Biochemist: The target is DNA polymerase III subunit epsilon from Mobiluncus mulieris: MREFVAIDFETANEQRRSACAVGLVSFDGEGKLSDSYYKLLRPHPEVDYFNPANVWVHGITSEDVQDAPQWSDIADQVMAFIGDRPIVAHNMAFDGYVLSDLASLYGTEEIPNRRFCTVRLARKILADKLAKGKTPQRNTP

The starting design is a 65-residue minibinder: SAIETIKELIEDLKSSPDISDEEVVYFARQLFALAMKFAKSKSDDSEKIKELISKAWQELLKRLQ

Co-folded model of the target and the binder:
């Protein structure tokens, strides 16, 4: 089966560039969880307001991140974790825009990797079994 | 507890005689959420949780055959 990296962001407020946590989990070609990475992030000063609604959902406060790295401090670690593998998110429209907005805000490299939503990944796995592993060339669900 | 939640998911997957597209979505989303929770936590049971998440994912793949 196909290896991939699952990615999930939490944001401090309604702006996508207010990322305050990133989680990564890799699955190998045998369906095993192989590695994980998790970091709290201090949002960029322009967007570091913590909206109470967001805090209620994810539990991360401004105090939790006061000593956390910013995205630019860890972007290379995230890229190294992902490698050339596809990335998967529950809602890639959200997490994909978070990645793009962070790259623009901090002047860091965008990730060129293929992107899937969890629904699309599940359907892709079924299609690959029927087609004996043919790789899709799409970037979004 | 995370261990009990994952064991229940595995049991639910095993009891499904046919798996619909909607069930694939449901289980994939549950596994995604559990995997992200694993990434966040530092637990004495981390190797067991990792093993159980792997088993659940492998069971979902098996049911898609």
């Amino acid at each position: 089966m196909r290896e991939f990296v699952a990615i999930d962001f939490e944001t401090a407020n309604e702006q996508r560039r207010s990322a305050c946590a990133v989680g990564l989990v890799s699955f190998d070609g045998e369906g095993k969880l192989s590695d994980s990475y998790y970091k709290l992030l201090r949002p960029h000063p322009e967007v570091d307001y913590f909206n109470p609604a967001n805090v209620w959902v994810h539990g991360i406060t401004s105090e939790d991140v006061q000593d956390a790295p910013q995205w630019s401090d860890i972007a290379d670690q995230v890229m190294a974790f992902i490698g050339d593998r596809p990335i998967v998110a529950h809602n890639m429209a959200f997490d994909g825009y978070v990645l793009s907005d962070l790259a623009s805000l901090y002047g860091t490299e965008e990730i060129p990797n293929r992107r899937f939503c969890t629904v699309r990944l599940a359907r892709k796995i079924l299609a690959d079994k029927l087609a004996k592993g043919k790789t899709p060339q799409r970037n979004t669900p | 507890s995370a261990i009990e939640t994952i064991k229940e998911l595995i049991e639910d997957l095993k009891s499904s005689p046919d798996i619909s597209d909607e069930e694939v979505v449901y289980f994939a989303r549950q596994l995604f959420a559990l995997a992200m929770k694993f990434a966040k936590s530092k637990s004495d049971d981390s190797e067991k949780i990792k093993e159980l998440i792997s088993k659940a994912w492998q069971e979902l793949l098996k049911r898609l055959q």

How does it sit?

Structural biologist: All the structures and binding effects we discuss are computed, not measured. The binder's second helix lays Phe32 and Met36 against a target strand around Ala6 and Asp8, while its third helix sets Trp57 among the target's hydrophobic Phe4, Phe27, Leu121 and Ile125. This is our first incumbent, the best design so far, which each step modifies and is judged against.

Biochemist: Can alanine 39 to tryptophan, with glutamine 65 to tryptophan, be regarded as beneficial?

Structural biologist: No, the pair is predicted to be highly detrimental. Ala39 lightly brushes the target's Val25 and Tyr38, and Gln65 its Lys129. With the tryptophans, no reliable pose emerges. Crowding at 39 is plausible, and the incumbent stays.

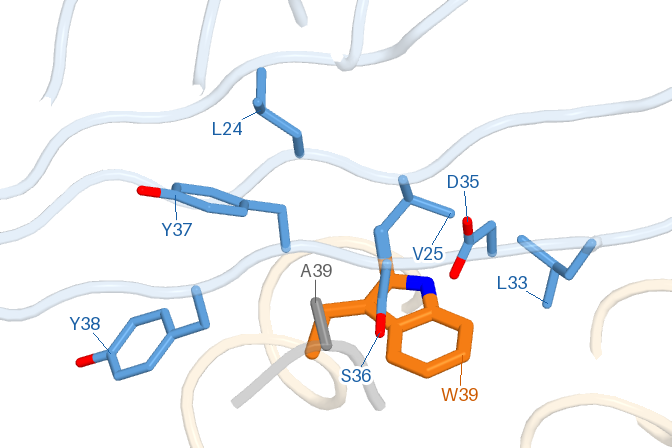
Alanine 39 to tryptophan near target Val25, Ser36 and Tyr38, with the old side chain gray, the new one orange and target residues blue. Here and below, any dashes link polar atoms that lie close in one sampled model; some don't hold up in repeat predictions, and the text doesn't count them.

Biochemist: Say we change valine 24 to leucine and lysine 50 to isoleucine. Gain, loss, or no real change?

Structural biologist: A large predicted loss, so neither is kept. Val24 rests on the target's Ala122, and Lys50 on its Leu33 and Ser34. The variant cannot be placed confidently, leaving the cause unclear.

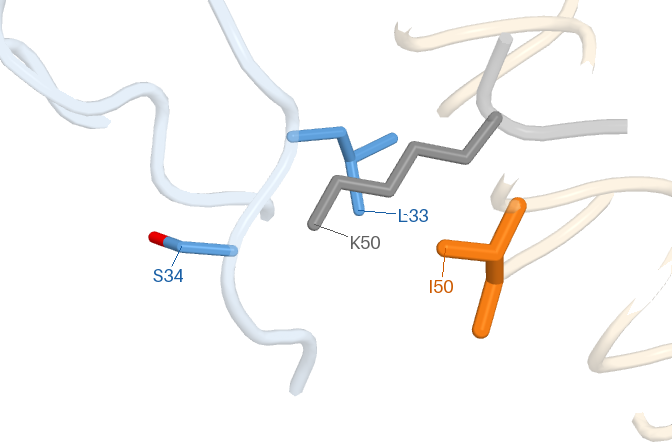
Lysine 50 to isoleucine beside target Leu33 and Ser34.

Biochemist: Is binding lost with phenylalanine 32 to tyrosine and serine 54 to threonine?

Structural biologist: Yes, predicted binding declines sharply. Phe32 lies against the target's Ala6, His90 and Thr118, and Ser54 hydrogen-bonds to its Leu33 backbone. Only a hydroxyl and a methyl are added, but there is no dependable pose to show which matters. Both are dropped.

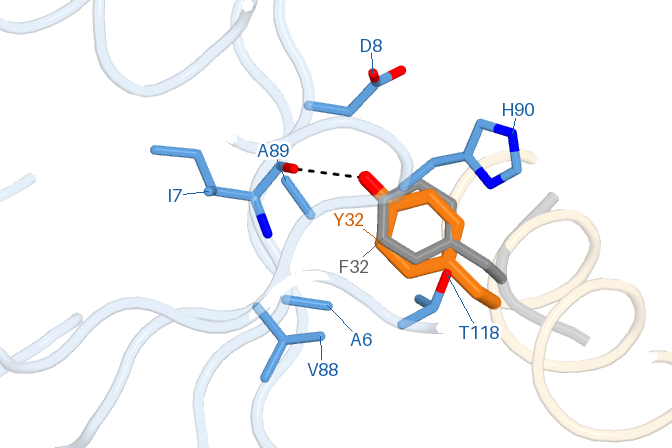
Phenylalanine 32 to tyrosine among target Ala6, Asp8, His90 and Thr118.

Biochemist: Characterise the effect of alanine 35 to valine with leucine 64 to isoleucine.

Structural biologist: Very unfavourable in the prediction, so the incumbent stands. Val35 keeps alanine's contacts with the target's Val25 and Phe27, but Ile64 loses its hold on target Ile125, and contacts with target Val119 and Ser34 disappear. Branching close to the backbone may shift how the helices sit.

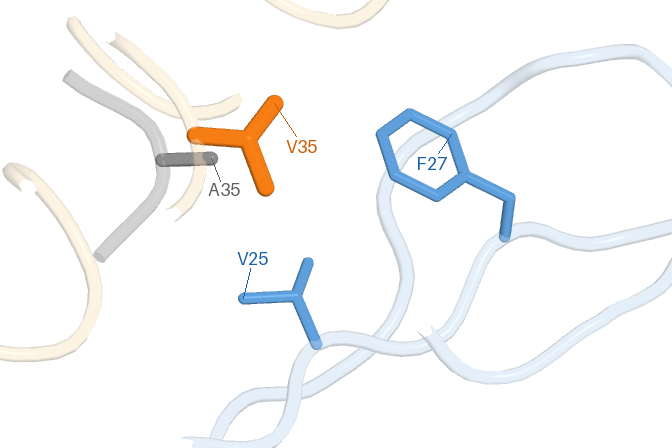
Alanine 35 to valine against target Val25 and Phe27.

Biochemist: Imagine changing only arginine 29 to glutamate and glutamine 65 to glutamate. How would affinity compare?

Structural biologist: Predicted affinity is comparable, and the incumbent remains. Arg29 leans on the target's His90, whereas Glu29 hydrogen-bonds to both His90 and Thr118. Glu65 makes no lasting contact. Binder Lys40 gains a salt bridge to target Glu10, but packing against target Leu121 and Ala122 is lost, perhaps offsetting the polar gains.

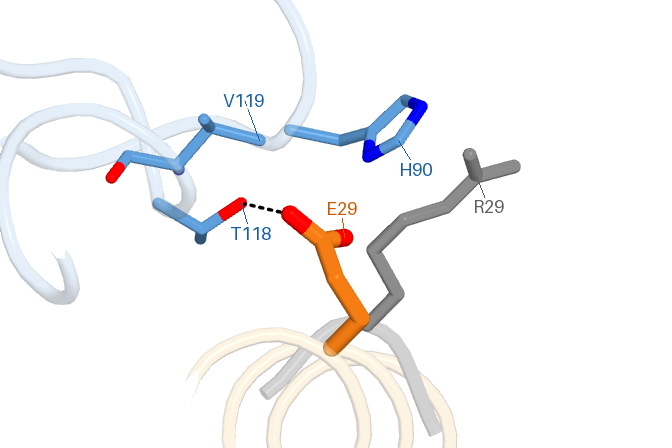
Arginine 29 to glutamate near target His90 and Thr118.

Biochemist: Would alanine 28 to threonine with leucine 61 to lysine be beneficial?

Structural biologist: No, it is computed to be detrimental and is set aside. Thr28 meets the target's Thr118 and Ala122 more fully than alanine does, but Lys61 gives up leucine's contact with its Met1. That hydrophobic loss may outweigh the gain.

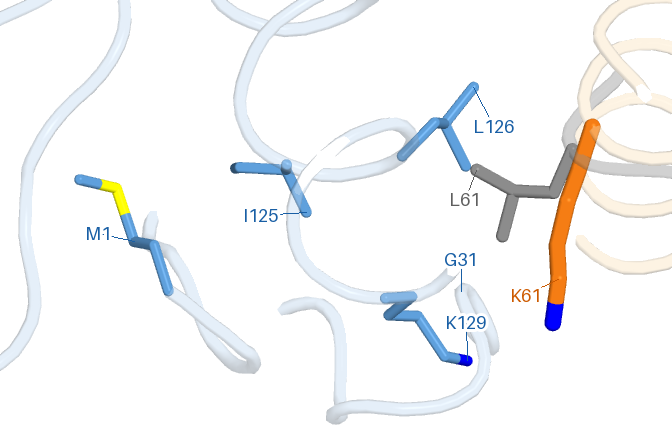
Leucine 61 to lysine near target Met1 and Ile125.

Biochemist: Suppose we take alanine 35 to threonine and alanine 39 to arginine. Gain, loss, or neither?

Structural biologist: A heavy predicted loss, with no trustworthy pose, so both alanines stay. They face the target strand carrying Val25, where larger, polar side chains may lack room.

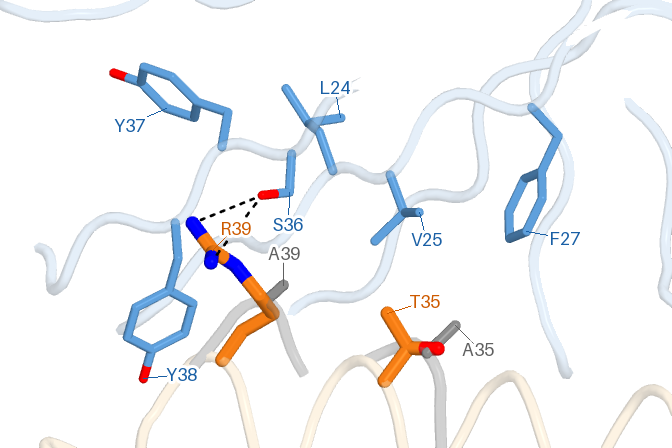
Alanine 39 to arginine and alanine 35 to threonine near target Val25, Phe27 and Tyr38.

Biochemist: Is binding lost with aspartate 21 to glutamate and alanine 28 to methionine?

Structural biologist: No, predicted binding improves, and this becomes the incumbent. Asp21 has no stable partner, while Glu21, one carbon longer, forms a salt bridge with the target's Arg123 and touches its Leu126. Met28 lies across target Thr118, Leu121 and Ala122, a surface alanine only skims. Longer reach toward this helix probably helps, though the credit cannot be divided.

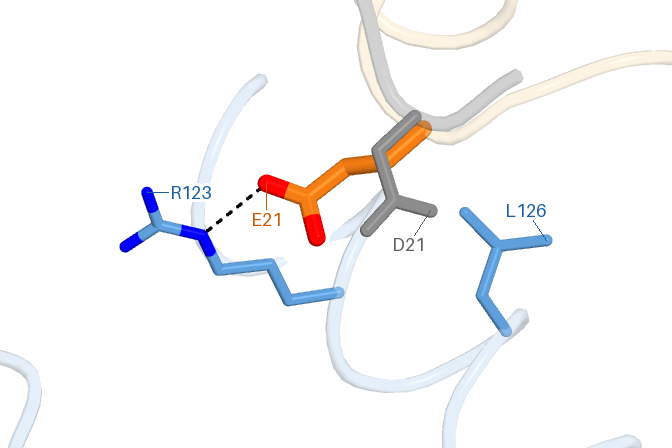
Aspartate 21 to glutamate beside target Arg123 and Leu126.

Biochemist: How would you characterise serine 54 to phenylalanine with arginine 63 to lysine?

Structural biologist: Unfavourable: modelled binding suffers, and neither is adopted. Phe54 covers the target loop from Glu30 to Lys32 but forfeits serine's hydrogen bond to its Leu33 backbone. Either residue at 63 only grazes target Lys129, so the missing bond is the likelier cause.

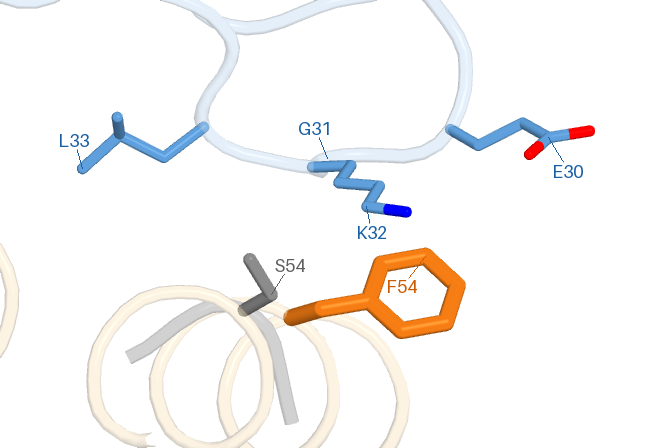
Serine 54 to phenylalanine beside target Glu30, Gly31, Lys32 and Leu33.

Biochemist: Picture the incumbent with alanine 39 to aspartate and tryptophan 57 to alanine. How does affinity compare?

Structural biologist: It is expected to be far lower, with no convincing pose, so the incumbent holds. Alanine removes the ring that meets the target's Phe4, Phe27 and Gly31, while aspartate brings a charge close to its strands. Either could be responsible.

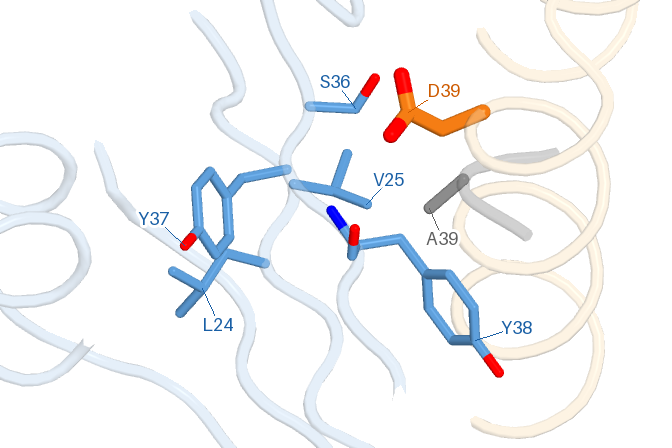
Alanine 39 to aspartate near target Val25, Ser36 and Tyr38.

Biochemist: Can glutamate 21 to aspartate with glutamine 58 to valine be considered beneficial?

Structural biologist: No, the predicted effect is detrimental, and both are discarded. Asp21 still touches the target's Leu126 but loses the salt bridge to Arg123. Val58 still touches its Gly31 but cannot hydrogen-bond to the Glu30 backbone. Both polar links may matter.

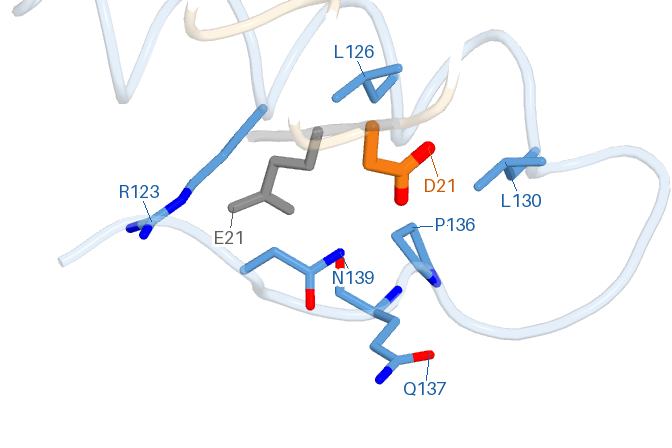
Glutamate 21 to aspartate near target Arg123 and Leu126.

Biochemist: Say we change phenylalanine 32 to leucine and leucine 64 to phenylalanine. Gain, loss, or little change?

Structural biologist: A predicted loss, so the incumbent stays. Its Phe32 now sits among the target's Phe4, Phe27, Val88 and Thr118, and leucine no longer reaches Val88. Phe64 adds target Leu126 to the existing Ile125 contact, apparently without compensating.

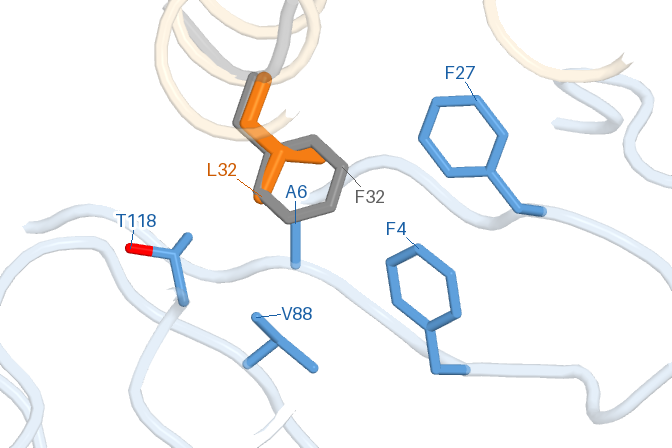
Phenylalanine 32 to leucine among target Phe4, Phe27, Val88 and Thr118.

Biochemist: Does binding fall with alanine 39 to phenylalanine and leucine 64 to isoleucine?

Structural biologist: Yes, predicted binding falls steeply, and neither carries forward. Phe39 presses on the target's Val25, Leu33 and Ser36, where alanine makes light contact at most, and Ile64 retains target Ile125. These contacts don't explain the decline.

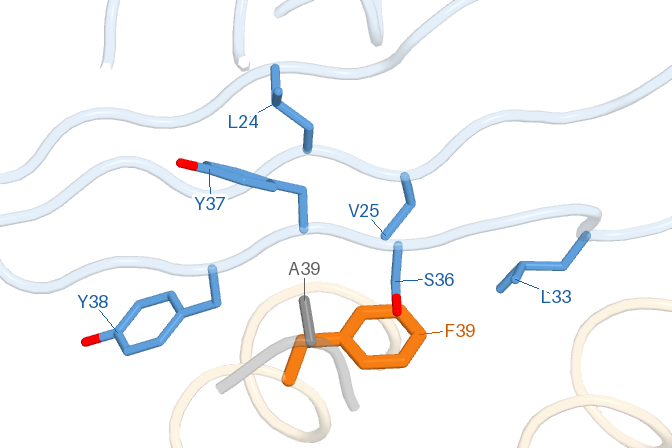
Alanine 39 to phenylalanine against target Val25, Leu33 and Ser36.

Biochemist: Characterise glutamate 21 to tyrosine together with alanine 39 to lysine.

Structural biologist: Strongly unfavourable for computed binding, leaving the incumbent in place. Tyr21 touches the target's Ala122 and trades the Arg123 salt bridge for a hydrogen bond. Lys39 leans on target Tyr38, which alanine merely brushes. The lost charge pairing and the bulk at 39 are both suspects.

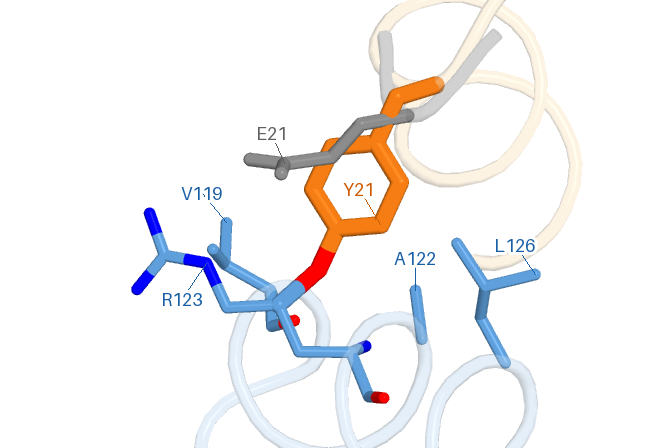
Glutamate 21 to tyrosine beside target Ala122 and Arg123.

Biochemist: Imagine a version differing only by valine 24 to aspartate and phenylalanine 32 to glutamine. Where would its affinity lie?

Structural biologist: Far below the incumbent's, by prediction, so it is dropped. Asp24 abandons valine's contacts with the target's Ala122 and Leu126. Gln32 hydrogen-bonds to target Thr118 but leaves Phe4, Phe27 and Val88. Polar groups seem poor substitutes on these greasy patches.

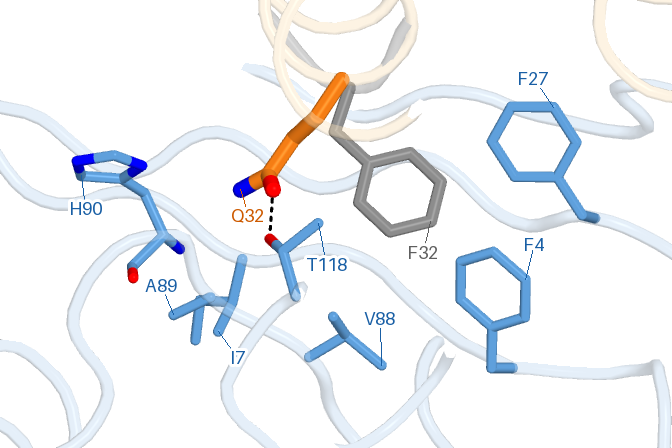
Phenylalanine 32 to glutamine among target Phe4, Phe27, Val88 and Thr118.

Biochemist: Is methionine 28 to glycine with phenylalanine 32 to tryptophan beneficial?

Structural biologist: No, it is modelled as severely detrimental and is not kept. Glycine loses all of methionine's packing and may loosen the binder's helix. Trp32 contacts the target's Ala6, Ile7 and His90 but leaves its Phe4 and Phe27, so the larger ring need not fit better.

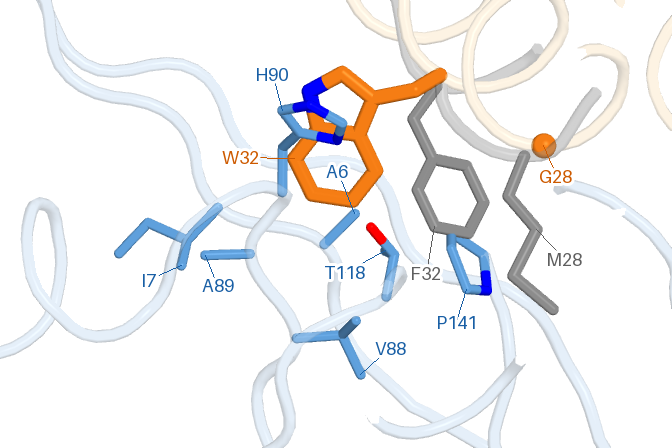
Phenylalanine 32 to tryptophan and methionine 28 to glycine near target Ala6, Val88, His90 and Thr118.

Biochemist: Suppose we change arginine 29 to threonine and leucine 64 to alanine. Gain, loss, or no real change?

Structural biologist: A predicted gain, giving a new incumbent. Thr29 gives up arginine's hydrogen bond to the target's His90, and Ala64 only skims its Ile125, where leucine rests firmly. However, binder Trp57 and Leu61 now reach Ile125. Trimming may let those neighbours settle closer, although neither replacement is tested alone.

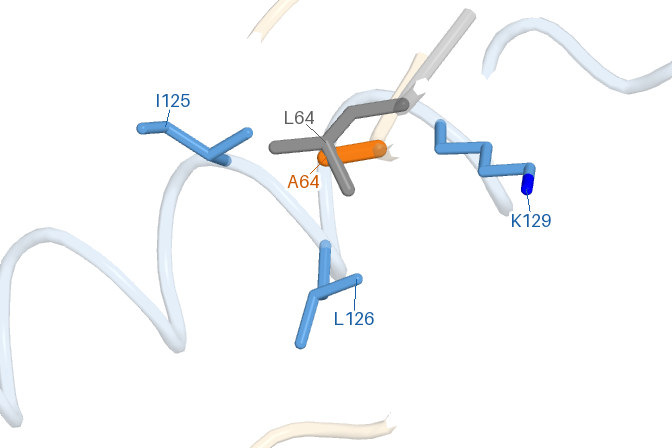
Leucine 64 to alanine near target Ile125, Leu126 and Lys129.

Biochemist: Is binding lost with phenylalanine 32 to tyrosine and tryptophan 57 to methionine?

Structural biologist: No, it is predicted to be roughly preserved, and the incumbent stays. Tyr32 leaves the target's Phe4 and Phe27 for Ala6, Ala89 and His90, and hydrogen-bonds to its Ile7 backbone. Met57 keeps target Phe27 and Gly31, exchanging Phe4 and Ile125 for Met1. The trades may balance.

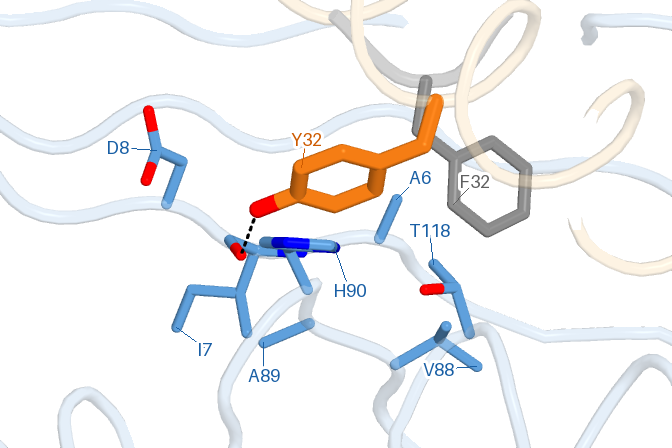
Phenylalanine 32 to tyrosine among target Ala6, Ile7, His90 and Thr118.

Biochemist: Which design is best overall?

Structural biologist: The one carrying Glu21, Met28, Thr29 and Ala64: SAIETIKELIEDLKSSPDISEEEVVYFMTQLFALAMKFAKSKSDDSEKIKELISKAWQELLKRAQ

It is predicted to bind far better than the starting design, with a confidently modelled interface.

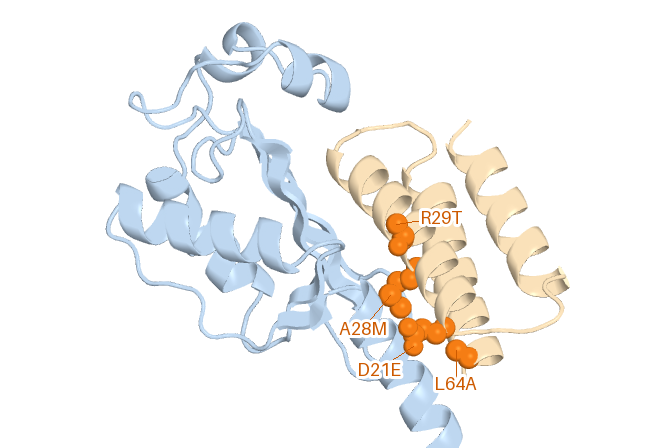
The whole final complex, with the target pale blue, the binder pale orange and side chains that differ from the start as orange spheres.

Biochemist: So what does this target want from a binder?

Structural biologist: The predictions favour a hydrophobic centre, with binder Phe32 and Trp57 against the target's Phe4 and Phe27, and binder Met36 across its strands. Tyrosine at 32 with methionine at 57 does about as well. Along the target helix bearing Ala122, they favour nonpolar side chains at binder positions 24 and 28, and a glutamate at 21 long enough to reach target Arg123. At the opposite edge, binder Ser54 and Gln58 supply hydrogen bonds to the target's backbone. Smaller residues at 29 and 64 are favoured together.

Because the replacements come in pairs, the warnings are inferences. The predictions argue against trading hydrophobic contacts at 24 or 61 for charges, removing those edge hydrogen bonds, or enlarging the binder's Ala35 and Ala39. Every variant with a larger residue at either alanine fares far worse, which suggests that these positions need to stay small.